Side-chain replacements in a nanobody designed against an Imm6 family immunity protein

The target, an Imm6 family immunity protein from an unclassified Paenibacillus (possibly a single domain of it), is: MKEWEYTELTGCKVNDWSILPINKKIIFYLGLSEFIVQSFSDNNFFEDARNALDICWRWLETKIPAGDEIYALLDDGTEFGGLFIKMQMDEHEENEARWDCIVDAVSFVNKQAYILEGARYLPAPIENVDEDLIIHFLDRFHSINPENKNIVADFFGYILNTDIYTKEDMVTYFNK

The starting binder, a nanobody (VHH) of 112 residues, is: EVQLVESGGGLVQAGGSLRLSCVASGIILRENYMAWYRQPPGNERDWVATIWGSTLRYADSVKGRFTVSRDNAKNTLYLQMNSLEPEDTATYYCWDWEYDIWGQGTLVTVSS

Predicted complex (target, then binder):
């Protein structure tokens, strides 16, 4: 992983991300997703994104529900179920990068749920989640708005220096 | 520098007891989601026990015989193993989920 790529994306040294504990990595993904969801253009699928993020926050707090239940948020096995299909059905082009970030965040949490369960089988999209996910997430996040680099740098600094994280903390942080 | 170091392994007769320690340095274990795993010779690594805050879970094969605990003042995770059986022979590893780090392992050999 390239040091300059992380520094440019986060305003922080690449070593800072790699040593960040996984619960803080989850908070990073979910927190920035809370910021993203505030700016969704009107669409029929906002409530699906909201529900998925709420379940991920619940998982972080309680380690419930199980990995298969989280995966069903992305793909429930039906022709039109899950975020993978719903993001393609959203006709607002400006939401594309926002959907990418939210799906990445949910996918990361889903990977962690499977890891904690000791699952031997993971759905292919989750099995393929690796350490490059953060690069994809940040590329998509920055493409939404040029000022998003400042938001990322400030939020990363906040996470490094703060130990208490809930969804409500993110609402407070991003509404100041 | 973050490390987990296991100790307390050794040779013990069936029916005996051992207490394994996992000392952390460079991190504070506190409420971390941590687990013990074991790798029998020539086999894959198997889950043994988990501690997360006050939540404890055990593999069926060790329930009632093994106890996991944590001493935050000593930054140490413990595995108390009682009524040991030859099938418990393995290298035992501690794992911290939050930091995704493993110790080097400590060998437990249970003779008949």

Residues are numbered sequentially along each chain, not by an antibody scheme. Every structure here is computed, and every verdict on binding is a prediction rather than a measurement.

The site combines hydrophobic helical residues of the target, including Ile22, Ile26, Trp59, Ile115 and Leu116, with polar neighbours such as Asn23, Glu61, Thr62, Lys63 and Gln112. The starting binder meets it with CDR3 residues Trp95, Trp97, Glu98 and Tyr99, along with Tyr33 of CDR1 and Trp52 of CDR2. Its framework residue Glu44 forms a salt bridge with target Arg120. Each variant is made from, and compared with, the best design so far, called the parent. All replacements are in the binder.

1. The variant p.Trp95Phe ranks worse than the parent, which stays. In CDR3, Trp95 rests against target Ile115 and Leu116. Phenylalanine keeps an aromatic ring but offers less surface, and it may not reach far enough to cover these aliphatic side chains. The variant cannot be placed reliably on the target, so its contacts cannot confirm this.

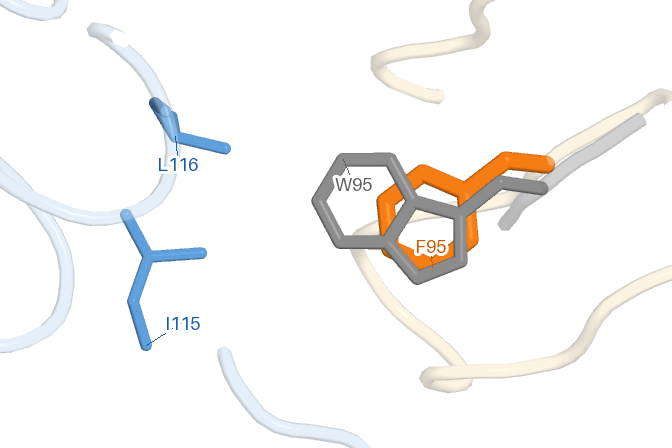
The site of p.Trp95Phe with target Ile115 and Leu116; in the close-ups, the old side chain is gray, the new one orange and the target's residues blue. Each close-up shows one of several predicted models, with close polar atoms joined by dashes; only those that persist from model to model count as bonds in the text.

2. With p.Trp97Phe, the design ranks far worse and is dropped. Trp97 of CDR3 lies among target Ile22, Ile26, Trp59, Lys63, Gln112 and Leu116, and hydrogen-bonds to Gln112. Phenylalanine is smaller and has no side-chain donor, so it probably sacrifices both fit and polar anchoring. No dependable model of the complex emerges.

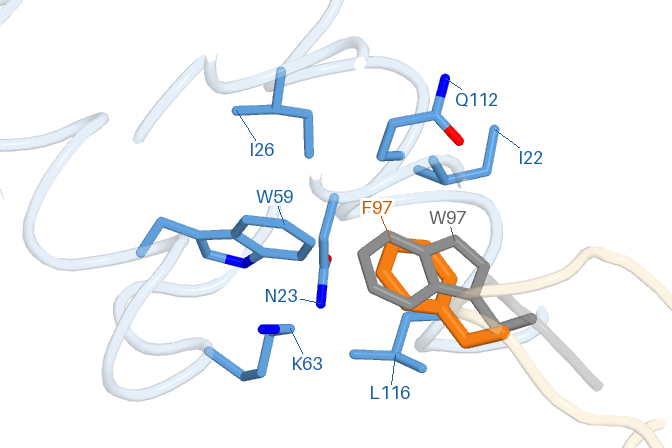
Close-up of p.Trp97Phe with target Ile22, Asn23, Ile26, Trp59, Lys63, Gln112 and Leu116.

3. The replacement p.Gly53Gln ranks about level with the parent and is not kept. Neither glycine nor glutamine at this CDR2 position makes a consistent contact with the target. In this setting the added side chain seems to be tolerated without contributing anything.

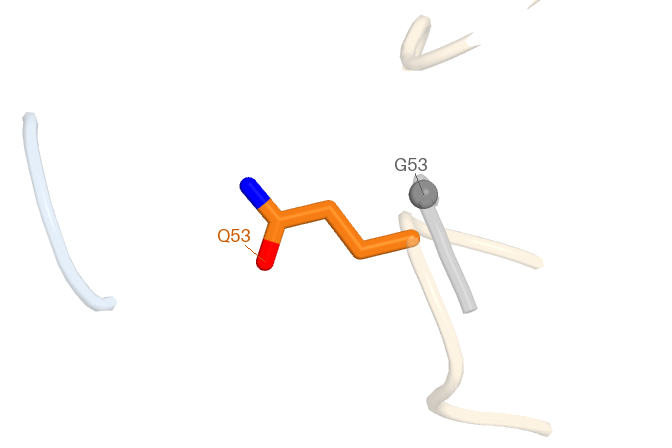
Close-up of p.Gly53Gln, with no target residue near enough to be drawn.

4. Introducing p.Glu98Tyr makes the design rank worse, so the parent remains. Glu98 of CDR3 lies against target Asn23 and forms a backbone-to-backbone hydrogen bond with Ile22. Tyrosine could in principle make the same bond, but its bulky, uncharged ring may suit this edge of the site less well. The variant's placement is too uncertain to tell.

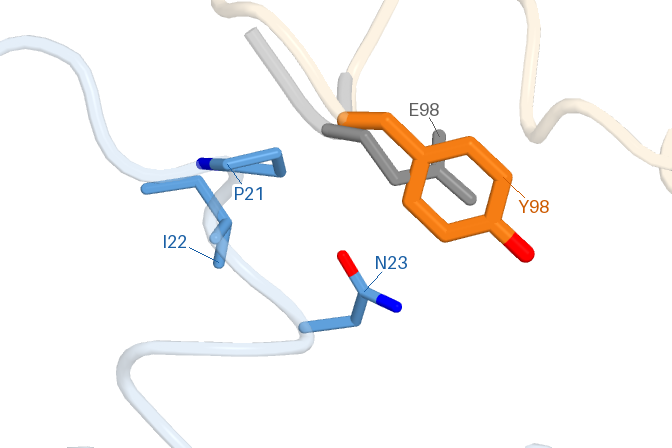
Close-up of p.Glu98Tyr with target Pro21, Ile22 and Asn23.

5. The variant p.Arg30Glu + p.Tyr33Ser ranks better and becomes the parent. Both positions are in CDR1, and residue 30 has no lasting target contact before or after. Tyr33 touches target Lys63 and Leu116, whereas Ser33 touches only Leu116. Elsewhere, binder Trp47 comes against target Glu117 and Gly118, and binder Thr50 gains a hydrogen bond to the backbone of Leu116, while Trp95 loses contact with Leu116. Removing the large ring may let this face settle closer, but the charge reversal could also matter, and neither replacement can be credited alone.

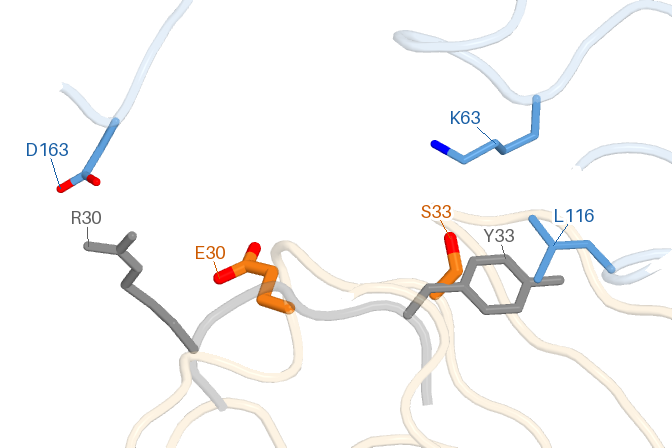
Close-up of p.Arg30Glu + p.Tyr33Ser with target Lys63, Leu116 and Asp163.

6. Together, p.Arg57Asn + p.Trp97Tyr rank worse, and neither is retained. Arg57 of CDR2 lies along target Glu117 and forms a salt bridge with it, while the shorter, neutral asparagine only grazes it. Tyr97 keeps target Ile22, Leu116 and the hydrogen bond to Gln112, but gives up Asn23, Ile26, Trp59 and Lys63. Binder Glu98 gains hydrogen bonding to target Asn23, apparently without making up the difference. Either replacement, or both, could be responsible.

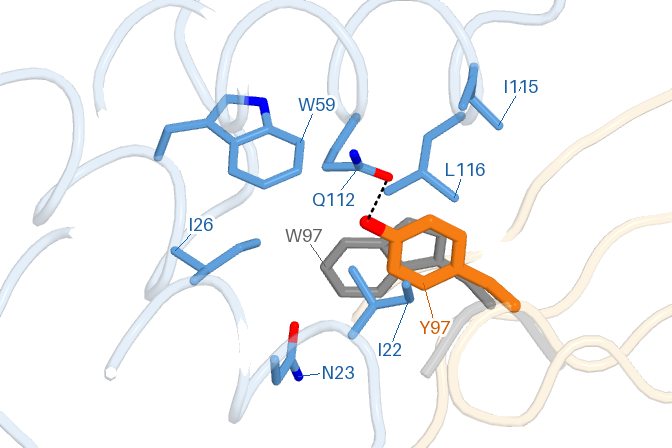
Close-up of p.Trp97Tyr with target Ile22, Asn23, Ile26, Trp59, Gln112, Ile115 and Leu116.

7. A design carrying p.Tyr99Asp ranks worse and is set aside. Tyr99 of CDR3 rests on target Pro21, a common pairing of an aromatic face with a proline ring. Aspartate hardly reaches Pro21, and a short, charged side chain is probably a poor cover for that nonpolar surface.

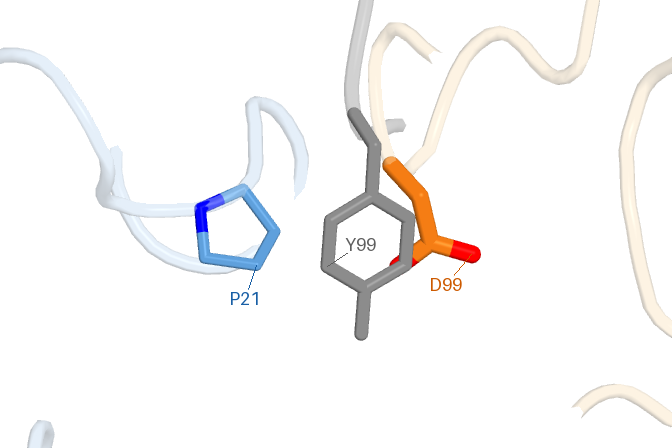
Close-up of p.Tyr99Asp with target Pro21.

8. The variant p.Trp97Met ranks far worse, leaving the parent in place. Methionine still meets target Trp59, Lys63 and Leu116, but it loses Ile22, Asn23, Ile26 and Gln112, including the hydrogen bond. Binder Asp100 picks up a contact with Ile22. Hydrophobicity alone seems insufficient here, since a flexible chain supplies neither the breadth of tryptophan nor its donor.

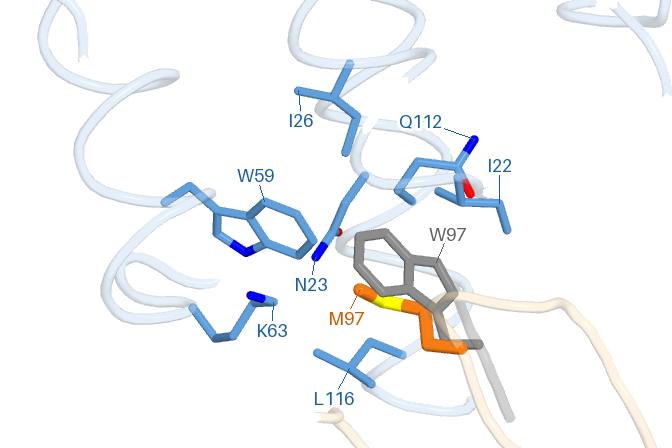
Close-up of p.Trp97Met with target Ile22, Asn23, Ile26, Trp59, Lys63, Gln112 and Leu116.

9. With p.Trp52Phe, the design ranks better, and it is the new parent. In CDR2, Trp52 touches target Lys63 and hydrogen-bonds to the backbone of Thr62. Phenylalanine gives up that bond, keeps Lys63 and adds Leu116 and Glu117. Elsewhere, binder Arg57 loses its salt bridge with Glu117, and binder Trp97 and Glu98 lose contact with target Asn23. The smaller ring may fit more comfortably between these parts of the target, enough to outweigh the losses.

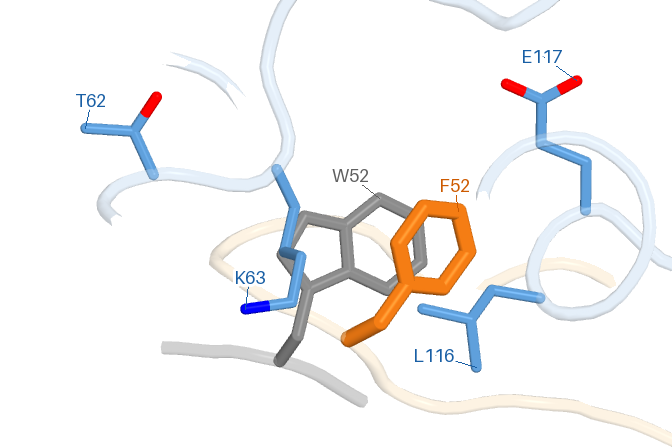
Close-up of p.Trp52Phe with target Thr62, Lys63, Leu116 and Glu117.

10. The replacement p.Arg57Lys ranks better and is carried forward. Both side chains lie against target Glu117, so the contacts do not explain the gain. Lysine keeps a long chain and a positive charge beside the acidic residue, and its slimmer tip may simply be easier to accommodate.

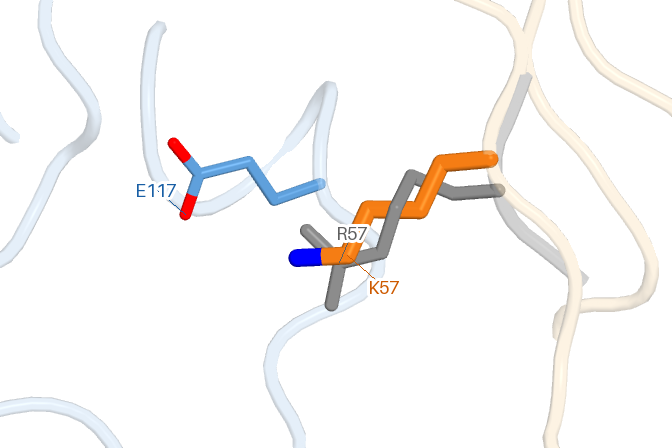
Close-up of p.Arg57Lys with target Glu117.

11. On this parent, p.Glu98Tyr ranks far worse and is discarded. Tyr98 preserves the backbone hydrogen bond with target Ile22, adds contact with Pro21 and Asn23, and hydrogen-bonds to Asn23. Binder Trp95 also regains target Leu116. These additions give no account of the decline, and they show that a richer set of contacts need not mean stronger predicted binding. As in variant 4, the cost may lie in the added bulk or the lost negative charge.

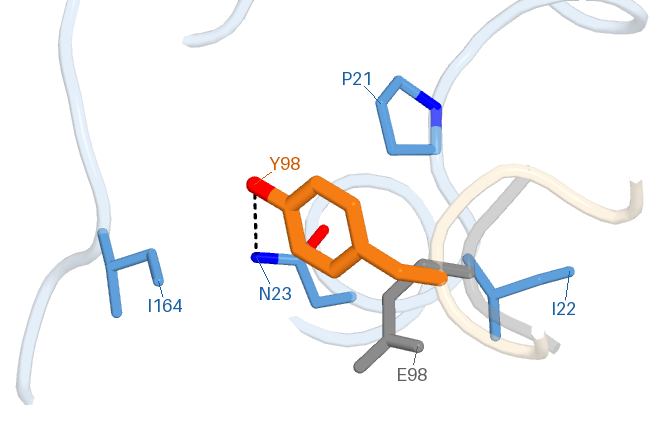
Close-up of p.Glu98Tyr with target Pro21, Ile22, Asn23 and Ile164.

12. The variant p.Thr50Asp ranks far worse and goes no further. Thr50 of CDR2 sits against target Leu116 and hydrogen-bonds to its backbone. Aspartate would put a negative charge beside that leucine and near Glu117, and it normally cannot donate a hydrogen bond as the threonine hydroxyl can. This explanation is an inference, because the variant yields no trustworthy arrangement.

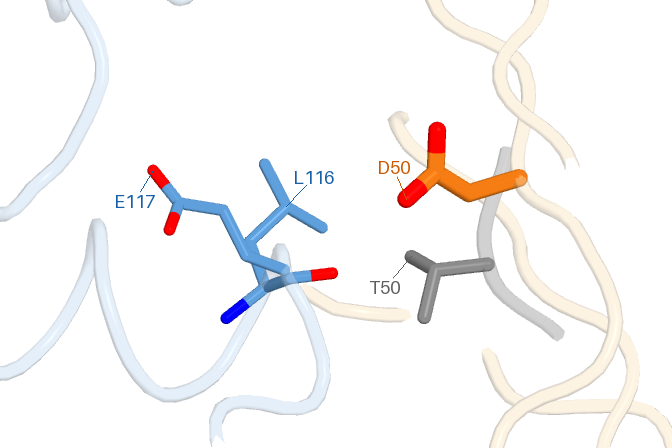
Close-up of p.Thr50Asp with target Leu116 and Glu117.

13. Combining p.Gly53Ala + p.Glu98Lys gives a design that ranks far worse, and the parent is unchanged. Gly53 only brushes target Thr62 and Lys63, while alanine makes firmer contact with Lys63. Lys98 keeps the backbone bond with target Ile22 and touches Asn23. Again the contacts do not explain the result. A preference for an acidic residue at 98 would agree with both tyrosine variants, but the effect of Ala53 cannot be separated out.

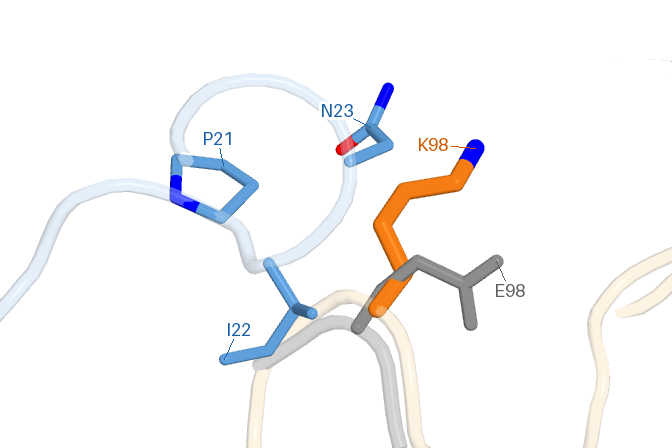
Close-up of p.Glu98Lys with target Pro21, Ile22 and Asn23.

14. Made on its own, p.Trp97Tyr ranks worse and is not adopted. Tyrosine holds target Ile22, Leu116 and the hydrogen bond to Gln112, but loses Ile26, Trp59 and Lys63. The CDR2 contacts also shift: Phe52 trades target Leu116 and Glu117 for Thr62, while Thr55 and Lys57 hydrogen-bond to the backbones of target Thr62 and Lys63, respectively. Keeping the bond to Gln112 may be why tyrosine costs less than phenylalanine or methionine, although those were tried on different parents.

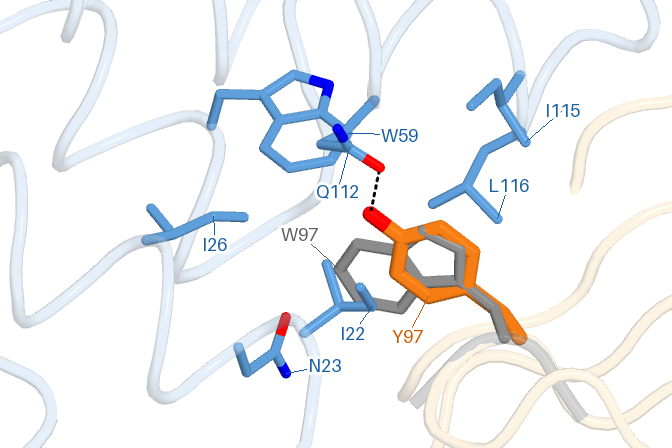
Close-up of p.Trp97Tyr with target Ile22, Asn23, Ile26, Trp59, Gln112, Ile115 and Leu116.

15. With p.Thr50Ile, the design ranks far worse, so threonine stays. Isoleucine is branched like threonine and might seem a good partner for target Leu116, but it is larger and has no hydroxyl to offer the backbone there. The complex cannot be modelled with confidence. Taken with the aspartate variant, this suggests a need for a small, neutral side chain that can hydrogen-bond.

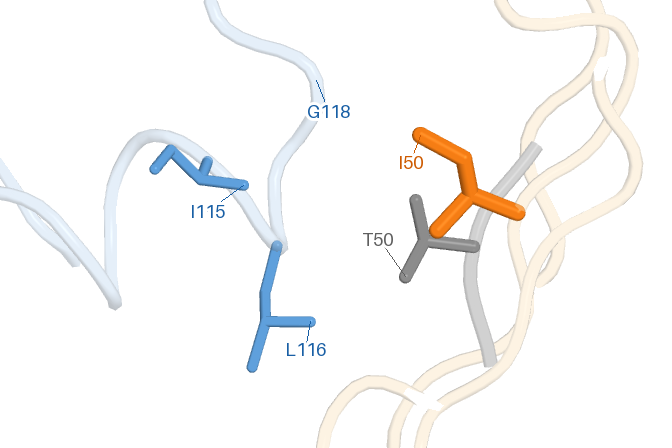
Close-up of p.Thr50Ile with target Ile115, Leu116 and Gly118.

16. The variant p.Ser33Leu ranks far worse and is rejected. Ser33 lies against target Leu116, and with leucine in its place the binder finds no reliable position. Crowding is a plausible cause. It would fit the improvement seen when Tyr33 gave way to serine, though that variant also changed residue 30.

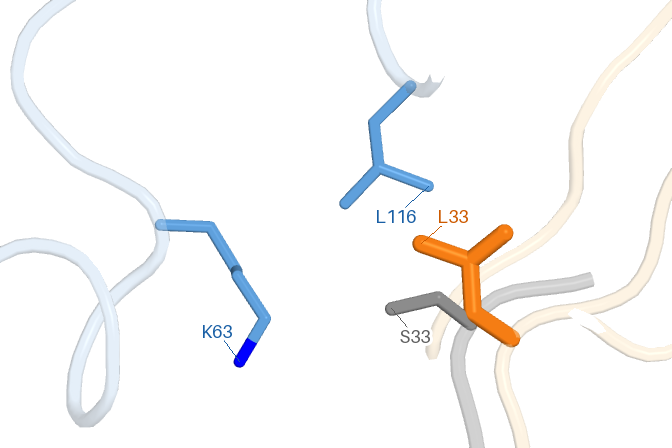
Close-up of p.Ser33Leu with target Lys63 and Leu116.

17. On the current parent, p.Gly53Gln ranks better and is kept. Where glycine skims target Thr62 and Lys63, glutamine only just reaches Glu61. The clearer changes are in its neighbours: binder Phe52 exchanges target Leu116 and Glu117 for Glu61 and Thr62, and binder Thr55 gains a hydrogen bond to the backbone of Thr62. The benefit is probably indirect, through the shape or seating of CDR2. The same replacement makes no appreciable difference in variant 3, so its value appears to depend on the changes made since.

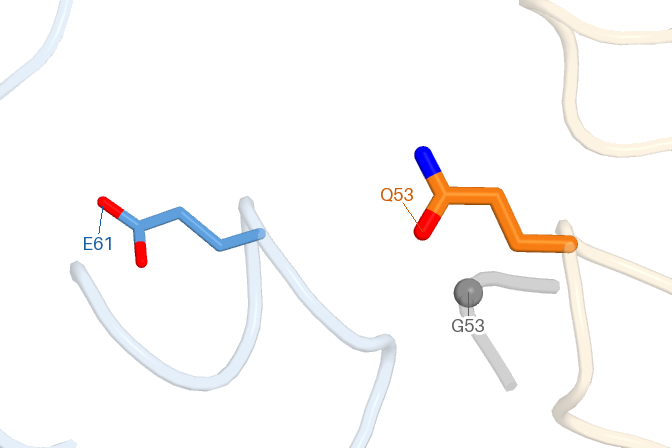
Close-up of p.Gly53Gln with target Glu61, with the old binder laid onto the new pose.

The best design overall is variant 17, carrying p.Arg30Glu + p.Tyr33Ser + p.Trp52Phe + p.Gly53Gln + p.Arg57Lys. It ranks far better than the start, and its interface is predicted with confidence.

Its sequence is: EVQLVESGGGLVQAGGSLRLSCVASGIILEENSMAWYRQPPGNERDWVATIFQSTLKYADSVKGRFTVSRDNAKNTLYLQMNSLEPEDTATYYCWDWEYDIWGQGTLVTVSS

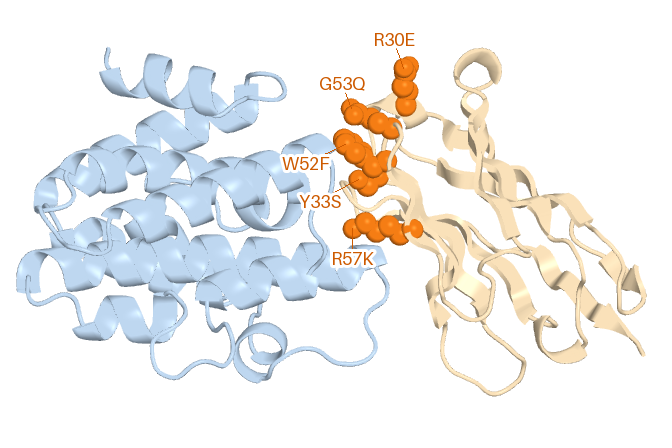
The whole final complex, with the target in pale blue, the binder in pale orange and the side chains that differ from the start as orange spheres.

Against this target, the predictions favor keeping the binder's CDR3 as it is. Trp97 is its centre, spanning the hydrophobic patch of target Ile22, Ile26, Trp59 and Leu116 while hydrogen-bonding to Gln112. Beside it, Trp95 covers target Ile115, Tyr99 covers Pro21, and Glu98 sits by Asn23 with its backbone bonded to Ile22.

Around target Leu116, they favor small polar side chains: serine at binder position 33 and threonine at 50, which bonds to the target's backbone. Framework Trp47 lies over target Leu116, Glu117 and Gly118, though it is never varied. In CDR2, phenylalanine is preferred to tryptophan at 52, where it finally meets target Glu61, Thr62 and Lys63. Lysine is preferred at 57, where in the final model it forms a salt bridge with Glu117 and a hydrogen bond to the backbone of Lys63. Binder Thr55 adds a bond to the backbone of Thr62 and touches Ile64. Gln53 helps only in the later setting, and the separate value of Glu30 is unknown.

The predictions argue against smaller side chains at binder positions 95, 97 and 99, bulk at 33, and aspartate or isoleucine at 50. They also disfavor tyrosine at 98, even where it adds contacts, and give no support for lysine there.